# Shaping a minibinder against a Bacteroidales lipoprotein

The target is a lipoprotein from Bacteroidales, or possibly one domain of it. Its binding site lies mostly on β-strands and their connecting loops, where aromatic side chains mix with acidic and polar ones.

Target sequence: MKETEFSIYTKWIFVLLTIFNLQACEIEWDDDRPRYPGEATDMLCYKIWSDTFRNNQGFTVTQELRFWADGYGEETLRTVYPDRTQIETFPFEWRWNSYHYDALIWRYRDGAETYFDQLRLDFSTLSGRFGPDSVTFYNMGRF

Starting binder, a helical chain of 73 residues: MKKEEYDKLTPSQKRSLRIFARRDRQLRYEFRNVDDDDDDYRRELRDRYDELYDQYASDIFSPEQFRRYFLEV

Backbone model:
């Protein structure tokens, strides 16, 4: 028996059973929940939130986040090579994860969740923490 | 990785590691339905992991650590 194939199936089944049995329905995206903050959502959505760094090869990578008011979102990684630009886009679903609108949660297609906590948002910046690490994204315009 | 080792990483290395970890999950998801004894699958997955390692992990993990964590285990 190949360990990789068996392990992948076992993990996936266990994750599904855990989610179902633990009533992890708190990530149900229900419109009548009191988590829509109006002003905060208007400030977050339909803007390109960008942060730029260099990868291990020394090429410039820009991480862009886009949020739609209906709970859809996209992450784009743009890597600039000498002769081309690599563009990778990863859709996700998001919601506010706090009654004070200082935390976001989003989930990619693989079901894994990302938490962005201690969030501070103004017109120019979206900042917060991925775990112990502080990150700031800059508003690069509307889309 | 131990907390002490993580804390020594530069901010750029920390960001790279977070992207690497997520992309690892996404690659595993993308290839989840492919037969493990398919030689084309294993070669393509290896090539994708090699590219990802070069982009986000090469100054964080040695090649041996990379093989142990992501290609063999």
């Amino acid at each position: 028996m190949k360990e990789t194939e068996f392990s992948i199936y076992t993990k996936w089944i266990f994750v599904l059973l855990t989610i179902f049995n633990l009533q992890a329905c708190e990530i149900e995206w229900d419109d009548d929940r009191p988590r829509y903050p109006g002003e905060a959502t208007d400030m977050l959505c339909y803007k390109i939130w960008s942060d730029t760094f260099r990868n291990n090869q020394g090429f410039t990578v820009t991480q862009e986040l886009r949020f739609w008011a209906d709970g859809y979102g996209e992450e784009t990684l743009r890597t600039v090579y000498p002769d081309r630009t690599q563009i990778e886009t990863f859709p996700f679903e998001w919601r506010w994860n706090s009654y004070h609108y200082d935390a976001l949660i989003w989930r990619y297609r693989d079901g894994a969740e990302t938490y962005f906590d201690q969030l501070r948002l103004d017109f120019s910046t979206l900042s917060g923490r991925f775990g112990p690490d502080s990150v700031t994204f800059y508003n690069m315009g509307r889309f | 990785m131990k907390k002490e080792e993580y804390d020594k990483l530069t901010p750029s290395q920390k960001r790279s590691l977070r992207i690497f970890a997520r992309r690892d999950r996404q690659l595993r998801y993308e290839f989840r339905n492919v037969d493990d004894d398919d030689d084309d699958y294993r070669r393509e997955l290896r090539d994708r992991y090699d590219e990802l390692y070069d982009q986000y992990a090469s100054d964080i993990f040695s090649p041996e650590q990379f093989r142990r964590y992501f290609l063999e285990v």

The binder's second helix lies along the strands, while its third meets the target loop containing Asn56 and Gln57. All structures and effects described here come from computation, not experiment.

## 1. Phenylalanine in place of Asp54

This mutation gives a large predicted loss against the starting design. The binder's Asp54, in helix 3, rests against target Gln57, and with phenylalanine no reliable pose emerges. A bulky nonpolar ring may be a poor neighbor for this polar loop.

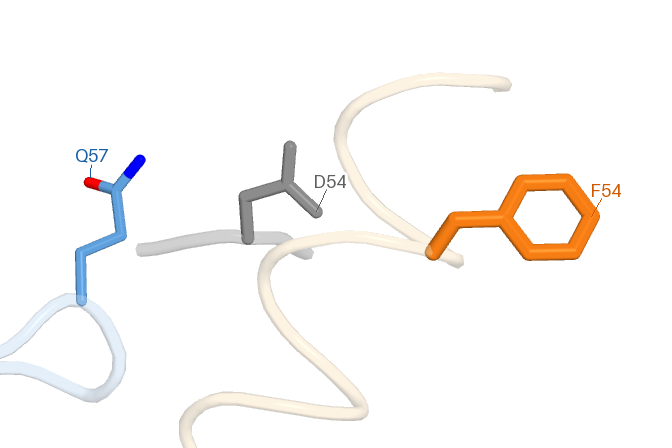
Phenylalanine in place of Asp54, overlaid on the earlier pose near target Gln57, with the old side chain gray, the new one orange and target residues blue. Each close-up shows one of several predicted models, with close polar atoms joined by dashes; some don't hold up in repeat predictions, and the text doesn't count them.

## 2. Phenylalanine in place of Tyr56

Removing this hydroxyl is expected to hurt badly. The binder's Tyr56, also in helix 3, lies against target Phe53 and Asn55 and hydrogen-bonds through its backbone to target Asn56. Phenylalanine could in principle do all of that, so the contacts do not explain why the pose becomes uncertain.

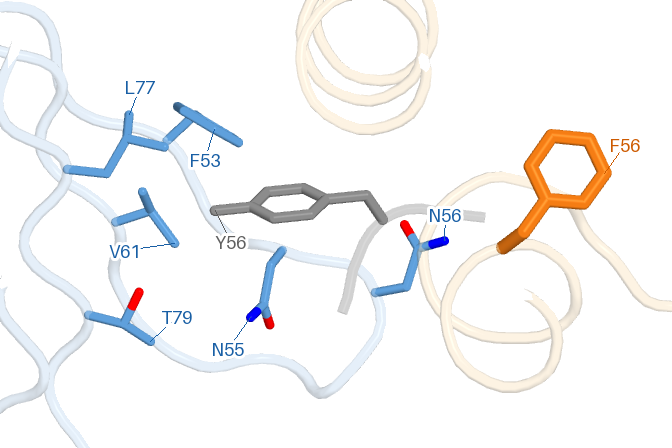
Phenylalanine in place of Tyr56, overlaid on the earlier pose with target Phe53, Asn55, Asn56 and Leu77.

## 3. Tryptophan in place of Asp54

The predicted loss is large, and the binder cannot be placed with confidence. Both aromatic replacements fare poorly beside target Gln57, suggesting that the position needs aspartate's small size, its charge, or both.

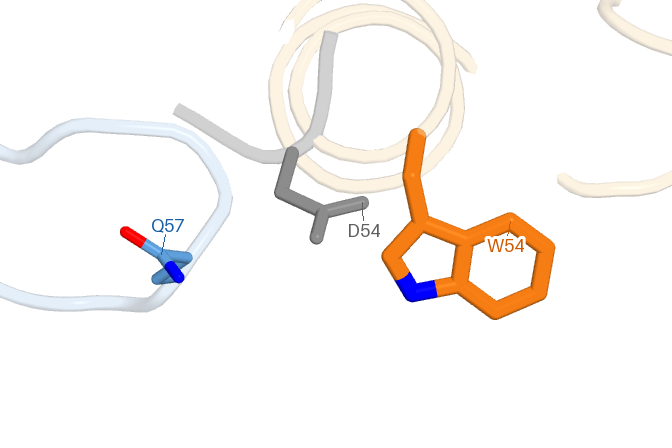
Tryptophan in place of Asp54, overlaid on the earlier pose beside target Gln57.

## 4. Alanine in place of Ser12

The prediction is essentially unchanged, and serine stays. In helix 2, the binder's Ser12 hydrogen-bonds to the backbone of target Arg54. Alanine makes no lasting contact and the pose shifts, so that bond appears dispensable.

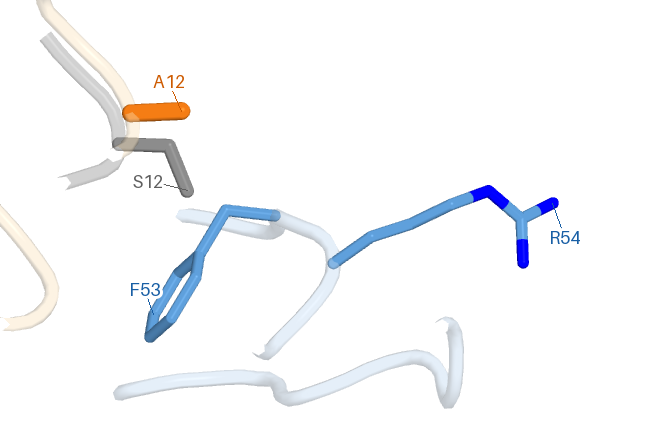
Alanine in place of Ser12, with target Phe53 and Arg54.

## 5. Glutamate in place of Tyr56

Glutamate here is expected to hurt. It gives up tyrosine's contacts and only grazes target Gln57. The binder shifts, and its Gln55 loses hydrogen bonds to target Asn56 and Tyr81. Neither replacement matches tyrosine, which hints that the whole phenol matters, though it is unclear why phenylalanine fares worse.

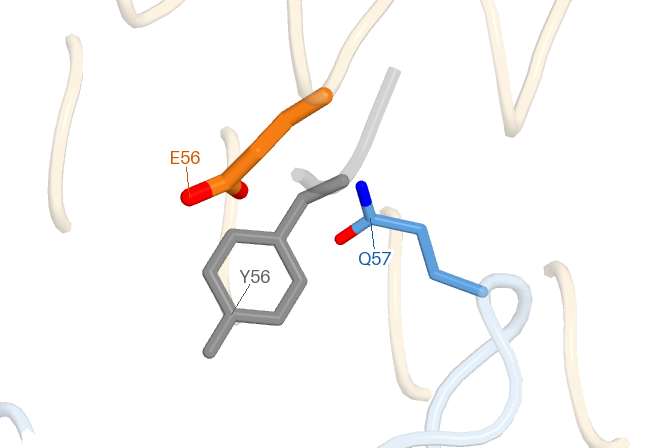
Glutamate in place of Tyr56 near target Gln57, with the old binder overlaid on the new pose.

## 6. Tyrosine in place of Gln55

A large predicted loss follows. The binder's Gln55, in helix 3, hydrogen-bonds to target Tyr81 and Gln86 and pairs backbone to backbone with target Asn56. The variant has no dependable pose, perhaps because a rigid ring cannot reproduce the amide's bonding geometry.

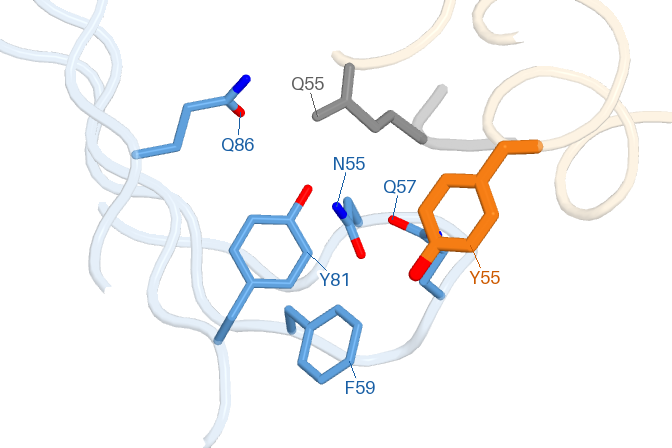
Tyrosine in place of Gln55, overlaid on the earlier pose with target Asn55, Gln57, Tyr81 and Gln86.

## 7. Tyrosine in place of Arg22

This mutation is expected to hurt. From helix 2, the binder's Arg22 forms a salt bridge with target Glu75 and leans on target Tyr108. Tyrosine cannot supply the charge, a likely cause of the loss, although its pose is too uncertain to interpret.

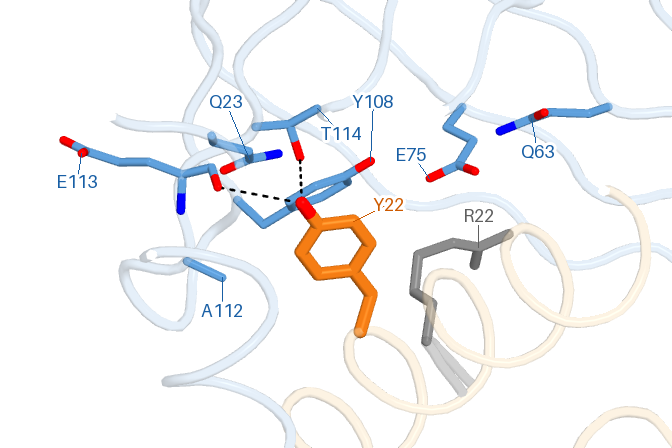
Tyrosine in place of Arg22, with target residues including Gln63, Glu75 and Tyr108.

## 8. Serine in place of Gln26

The result is a large predicted gain, and this becomes the best design so far. Serine, in helix 2, touches target Phe90 as glutamine did, but the binder settles differently. Its Arg22 now reaches Phe90 and forms a salt bridge with target Asp110, while some contacts with target Asp133 fall away. The shorter side chain probably makes room for this arrangement.

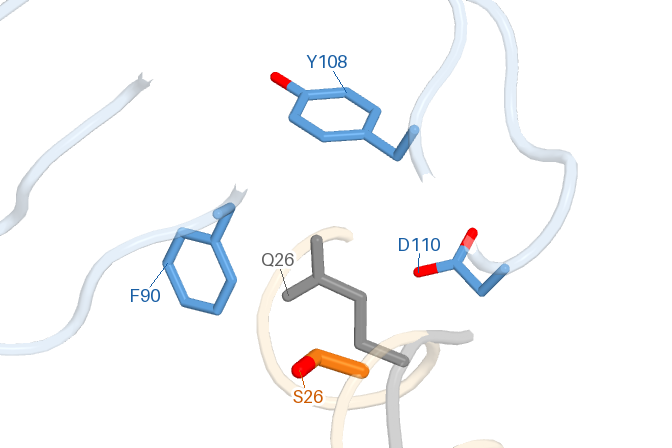
Serine in place of Gln26, with target Phe90, Tyr108 and Asp110.

## 9. Glutamate in place of Ala57

Against the Ser26 design, this is a predicted loss. The binder's Ala57, in helix 3, just brushes target Asn56, and glutamate finds no steady partner. The pose moves, pulling binder Arg23 off target Leu77 and Phe90. An unpaired negative charge may be unwelcome near this acidic target.

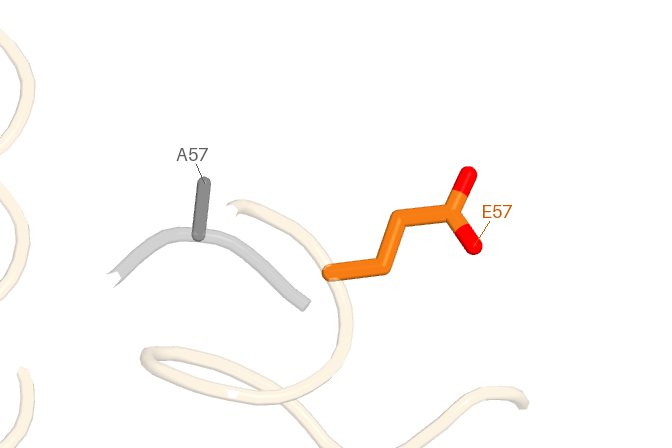
Glutamate in place of Ala57, with the old binder overlaid on the new pose and no target residue close enough to draw.

## 10. Isoleucine in place of Arg22

Isoleucine is expected to hurt severely. It keeps contact with target Tyr108 but loses arginine's contact with target Phe90 and its salt bridge to target Asp110. Together with the tyrosine result, this suggests that the position needs a long, positively charged side chain.

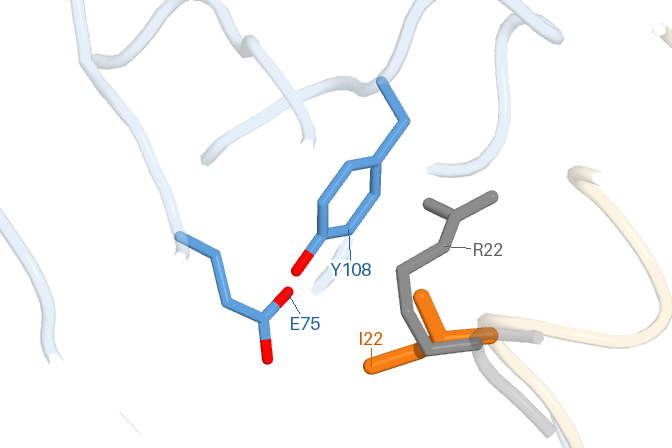
Isoleucine in place of Arg22 near target Glu75 and Tyr108, with the old binder overlaid on the new pose.

## 11. Leucine in place of Arg18

Here the predicted loss is large. Leucine, in helix 2, lies against target Phe130 just as arginine does, yet the pose shifts and binder Arg22 loses target Phe90 and Asp110. Arginine's charge, close to target Asp133, may help hold the helix in register.

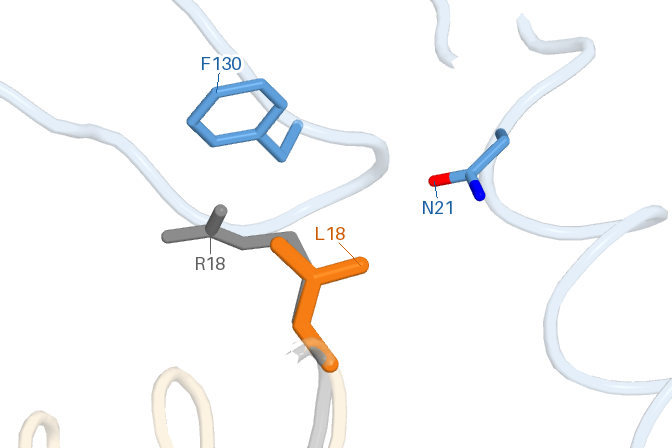
Leucine in place of Arg18 near target Asn21 and Phe130, with the old binder overlaid on the new pose.

## 12. Glutamate in place of Lys14

Reversing this charge is expected to hurt. The binder's Lys14, in helix 2, sits against target Asp133, whereas glutamate only skims that residue and target Pro132. The binder shifts and its Tyr6 loses hold of both. Repulsion between the carboxylates is a plausible cause.

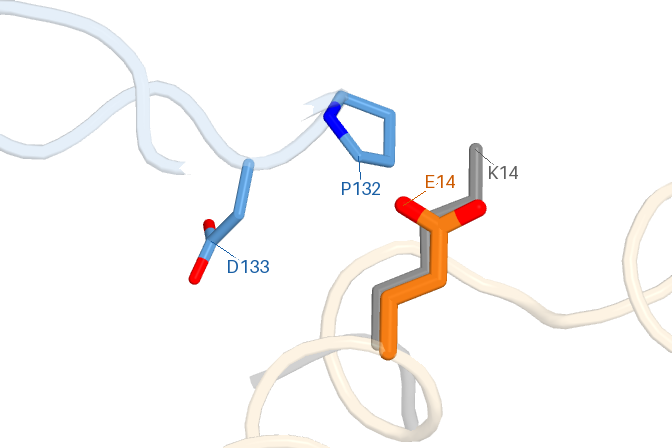
Glutamate in place of Lys14, with target Pro132 and Asp133.

## 13. Valine in place of Tyr6

There is no appreciable predicted change, so tyrosine remains. In helix 1, the binder's Tyr6 touches target Pro132 and hydrogen-bonds to target Asp133. Valine loses that bond but contacts target Ile19 and Pro132. Binder Arg15 gains a salt bridge to Asp133, which may compensate.

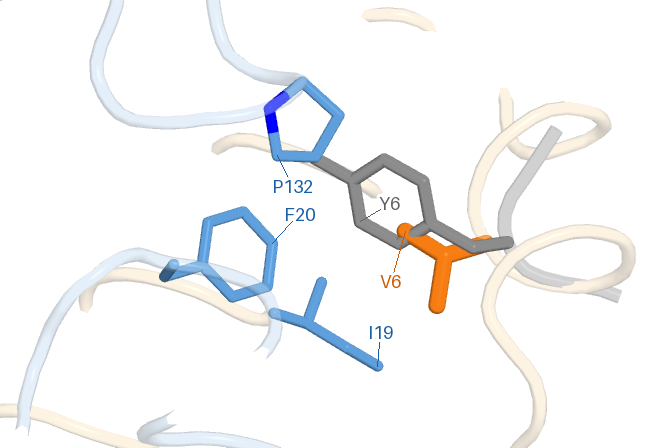
Valine in place of Tyr6 near target Ile19, Phe20 and Pro132, with the old binder overlaid on the new pose.

## 14. Arginine in place of Tyr29

This step brings a large predicted loss. The binder's Tyr29, in helix 2, covers target Arg109 and Asp110. Arginine leaves Arg109, though it touches Asp110 and hydrogen-bonds to its backbone. In the shifted pose, binder Arg22 trades target Asp110 for Glu75 and leaves target Phe90. The new bond apparently cannot repay that rearrangement.

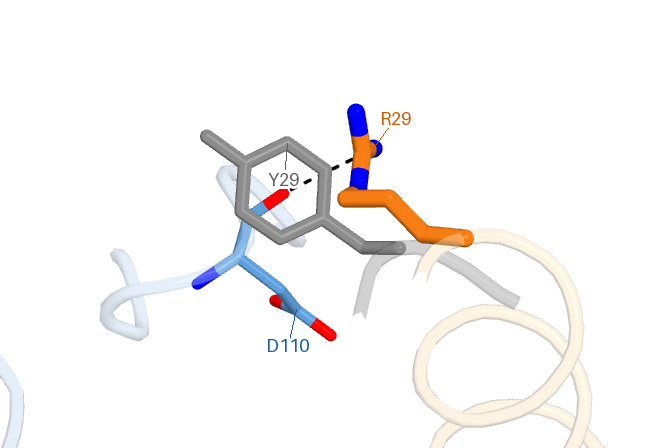
Arginine in place of Tyr29 near target Asp110, with the old binder overlaid on the new pose.

## 15. Lysine in place of Arg23

Lysine is expected to help, and it joins Ser26 in the best design so far. From helix 2, it keeps arginine's salt bridge to target Glu88 and contact with target Leu77, but no longer lies against Glu88 or target Phe90. The slimmer side chain may fit more easily, though no new contact explains the gain.

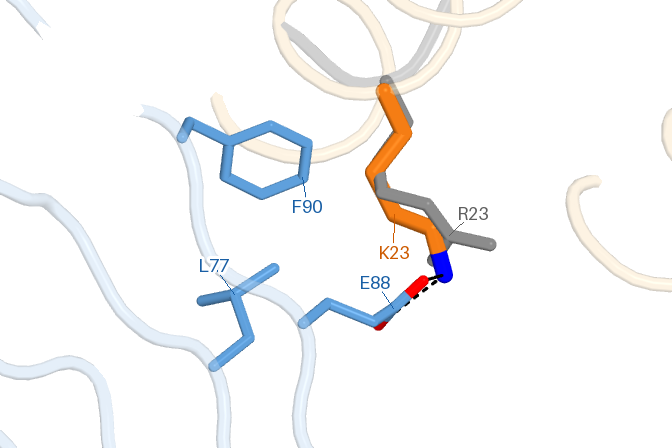
Lysine in place of Arg23 near target Leu77, Glu88 and Phe90, with the old binder overlaid on the new pose.

## 16. Lysine in place of Arg15

Compared with the Ser26 and Lys23 design, this is a predicted loss. Like arginine, lysine reaches from helix 2 to form a salt bridge with target Asp51 and touch target Phe53. However, the pose shifts and binder Ser58 loses its hydrogen bond to target Asn56. The flat guanidinium may seat the helix better, but the local contacts do not settle this.

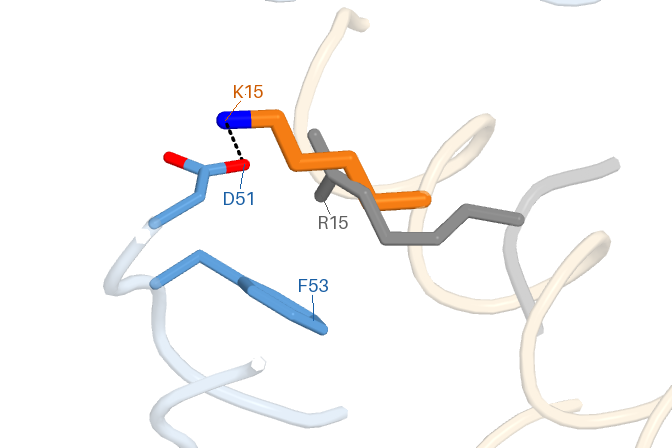
Lysine in place of Arg15, with target Asp51 and Phe53.

## 17. Leucine in place of Glu30

The mutation is predicted to be neutral and is not kept. Neither side chain at this helix 2 position makes steady contact with the target, which probably explains the indifference.

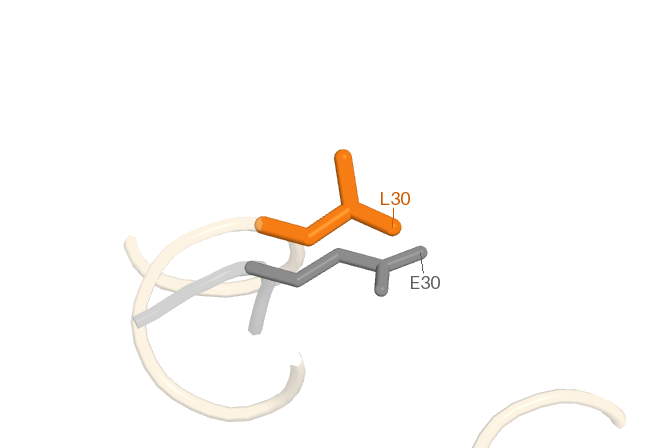
Leucine in place of Glu30, with no target residue close enough to draw.

## 18. Leucine in place of Phe70

The predicted outcome is about the same, and phenylalanine stays. The binder's Phe70, in helix 4, rests on target Trp12. Leucine loses that contact, and binder Tyr56 leaves target Phe53, without evident cost. The Trp12 contact therefore looks peripheral.

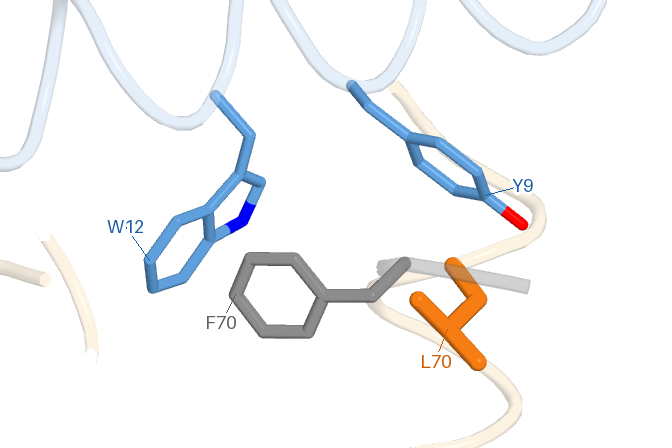
Leucine in place of Phe70, with target Tyr9 and Trp12.

## The resulting design

The best design overall carries serine in place of Gln26 and lysine in place of Arg23. Its interface is confidently modelled and represents a large predicted gain over the start.

Final binder sequence: MKKEEYDKLTPSQKRSLRIFARKDRSLRYEFRNVDDDDDDYRRELRDRYDELYDQYASDIFSPEQFRRYFLEV

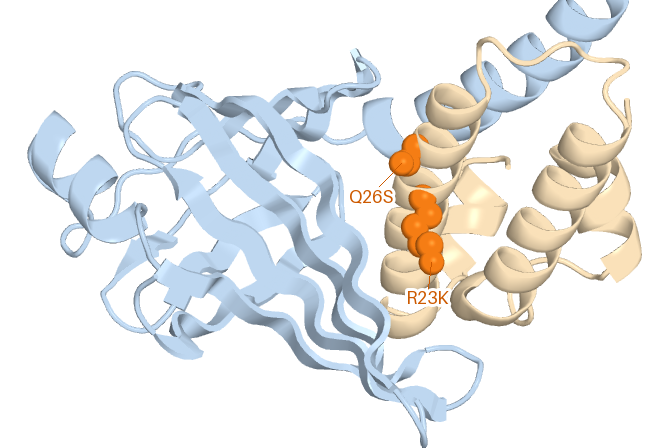
The final complex, with the target pale blue, the binder pale orange and the mutated side chains, Lys23 and Ser26, as orange spheres.

## What this target wants from a binder

The predictions favor a helix that presents long, positive side chains to the target's paired acidic and aromatic residues. Binder Arg15 meets target Asp51 and Phe53, Arg18 meets Asp133 and Phe130, and Arg22 meets Asp110, Phe90 and Tyr108. Lysine suits binder position 14, beside target Asp133, and position 23, beside target Glu88. The two bases are not interchangeable, since position 15 prefers arginine. A small serine at binder position 26 is favored next to target Phe90, as is tyrosine at 29 over the target's Arg109 and Asp110.

On helix 3, the predictions favor keeping binder Asp54, Gln55 and Tyr56 against the target's Asn56 loop and its neighbors. They argue against aromatic rings at binder position 54, tyrosine at 55, loss of the phenol at 56, uncharged replacements at 18 or 22, and glutamate at 14 or 57. Binder positions 6, 12, 30 and 70 each tolerate the one substitution tried.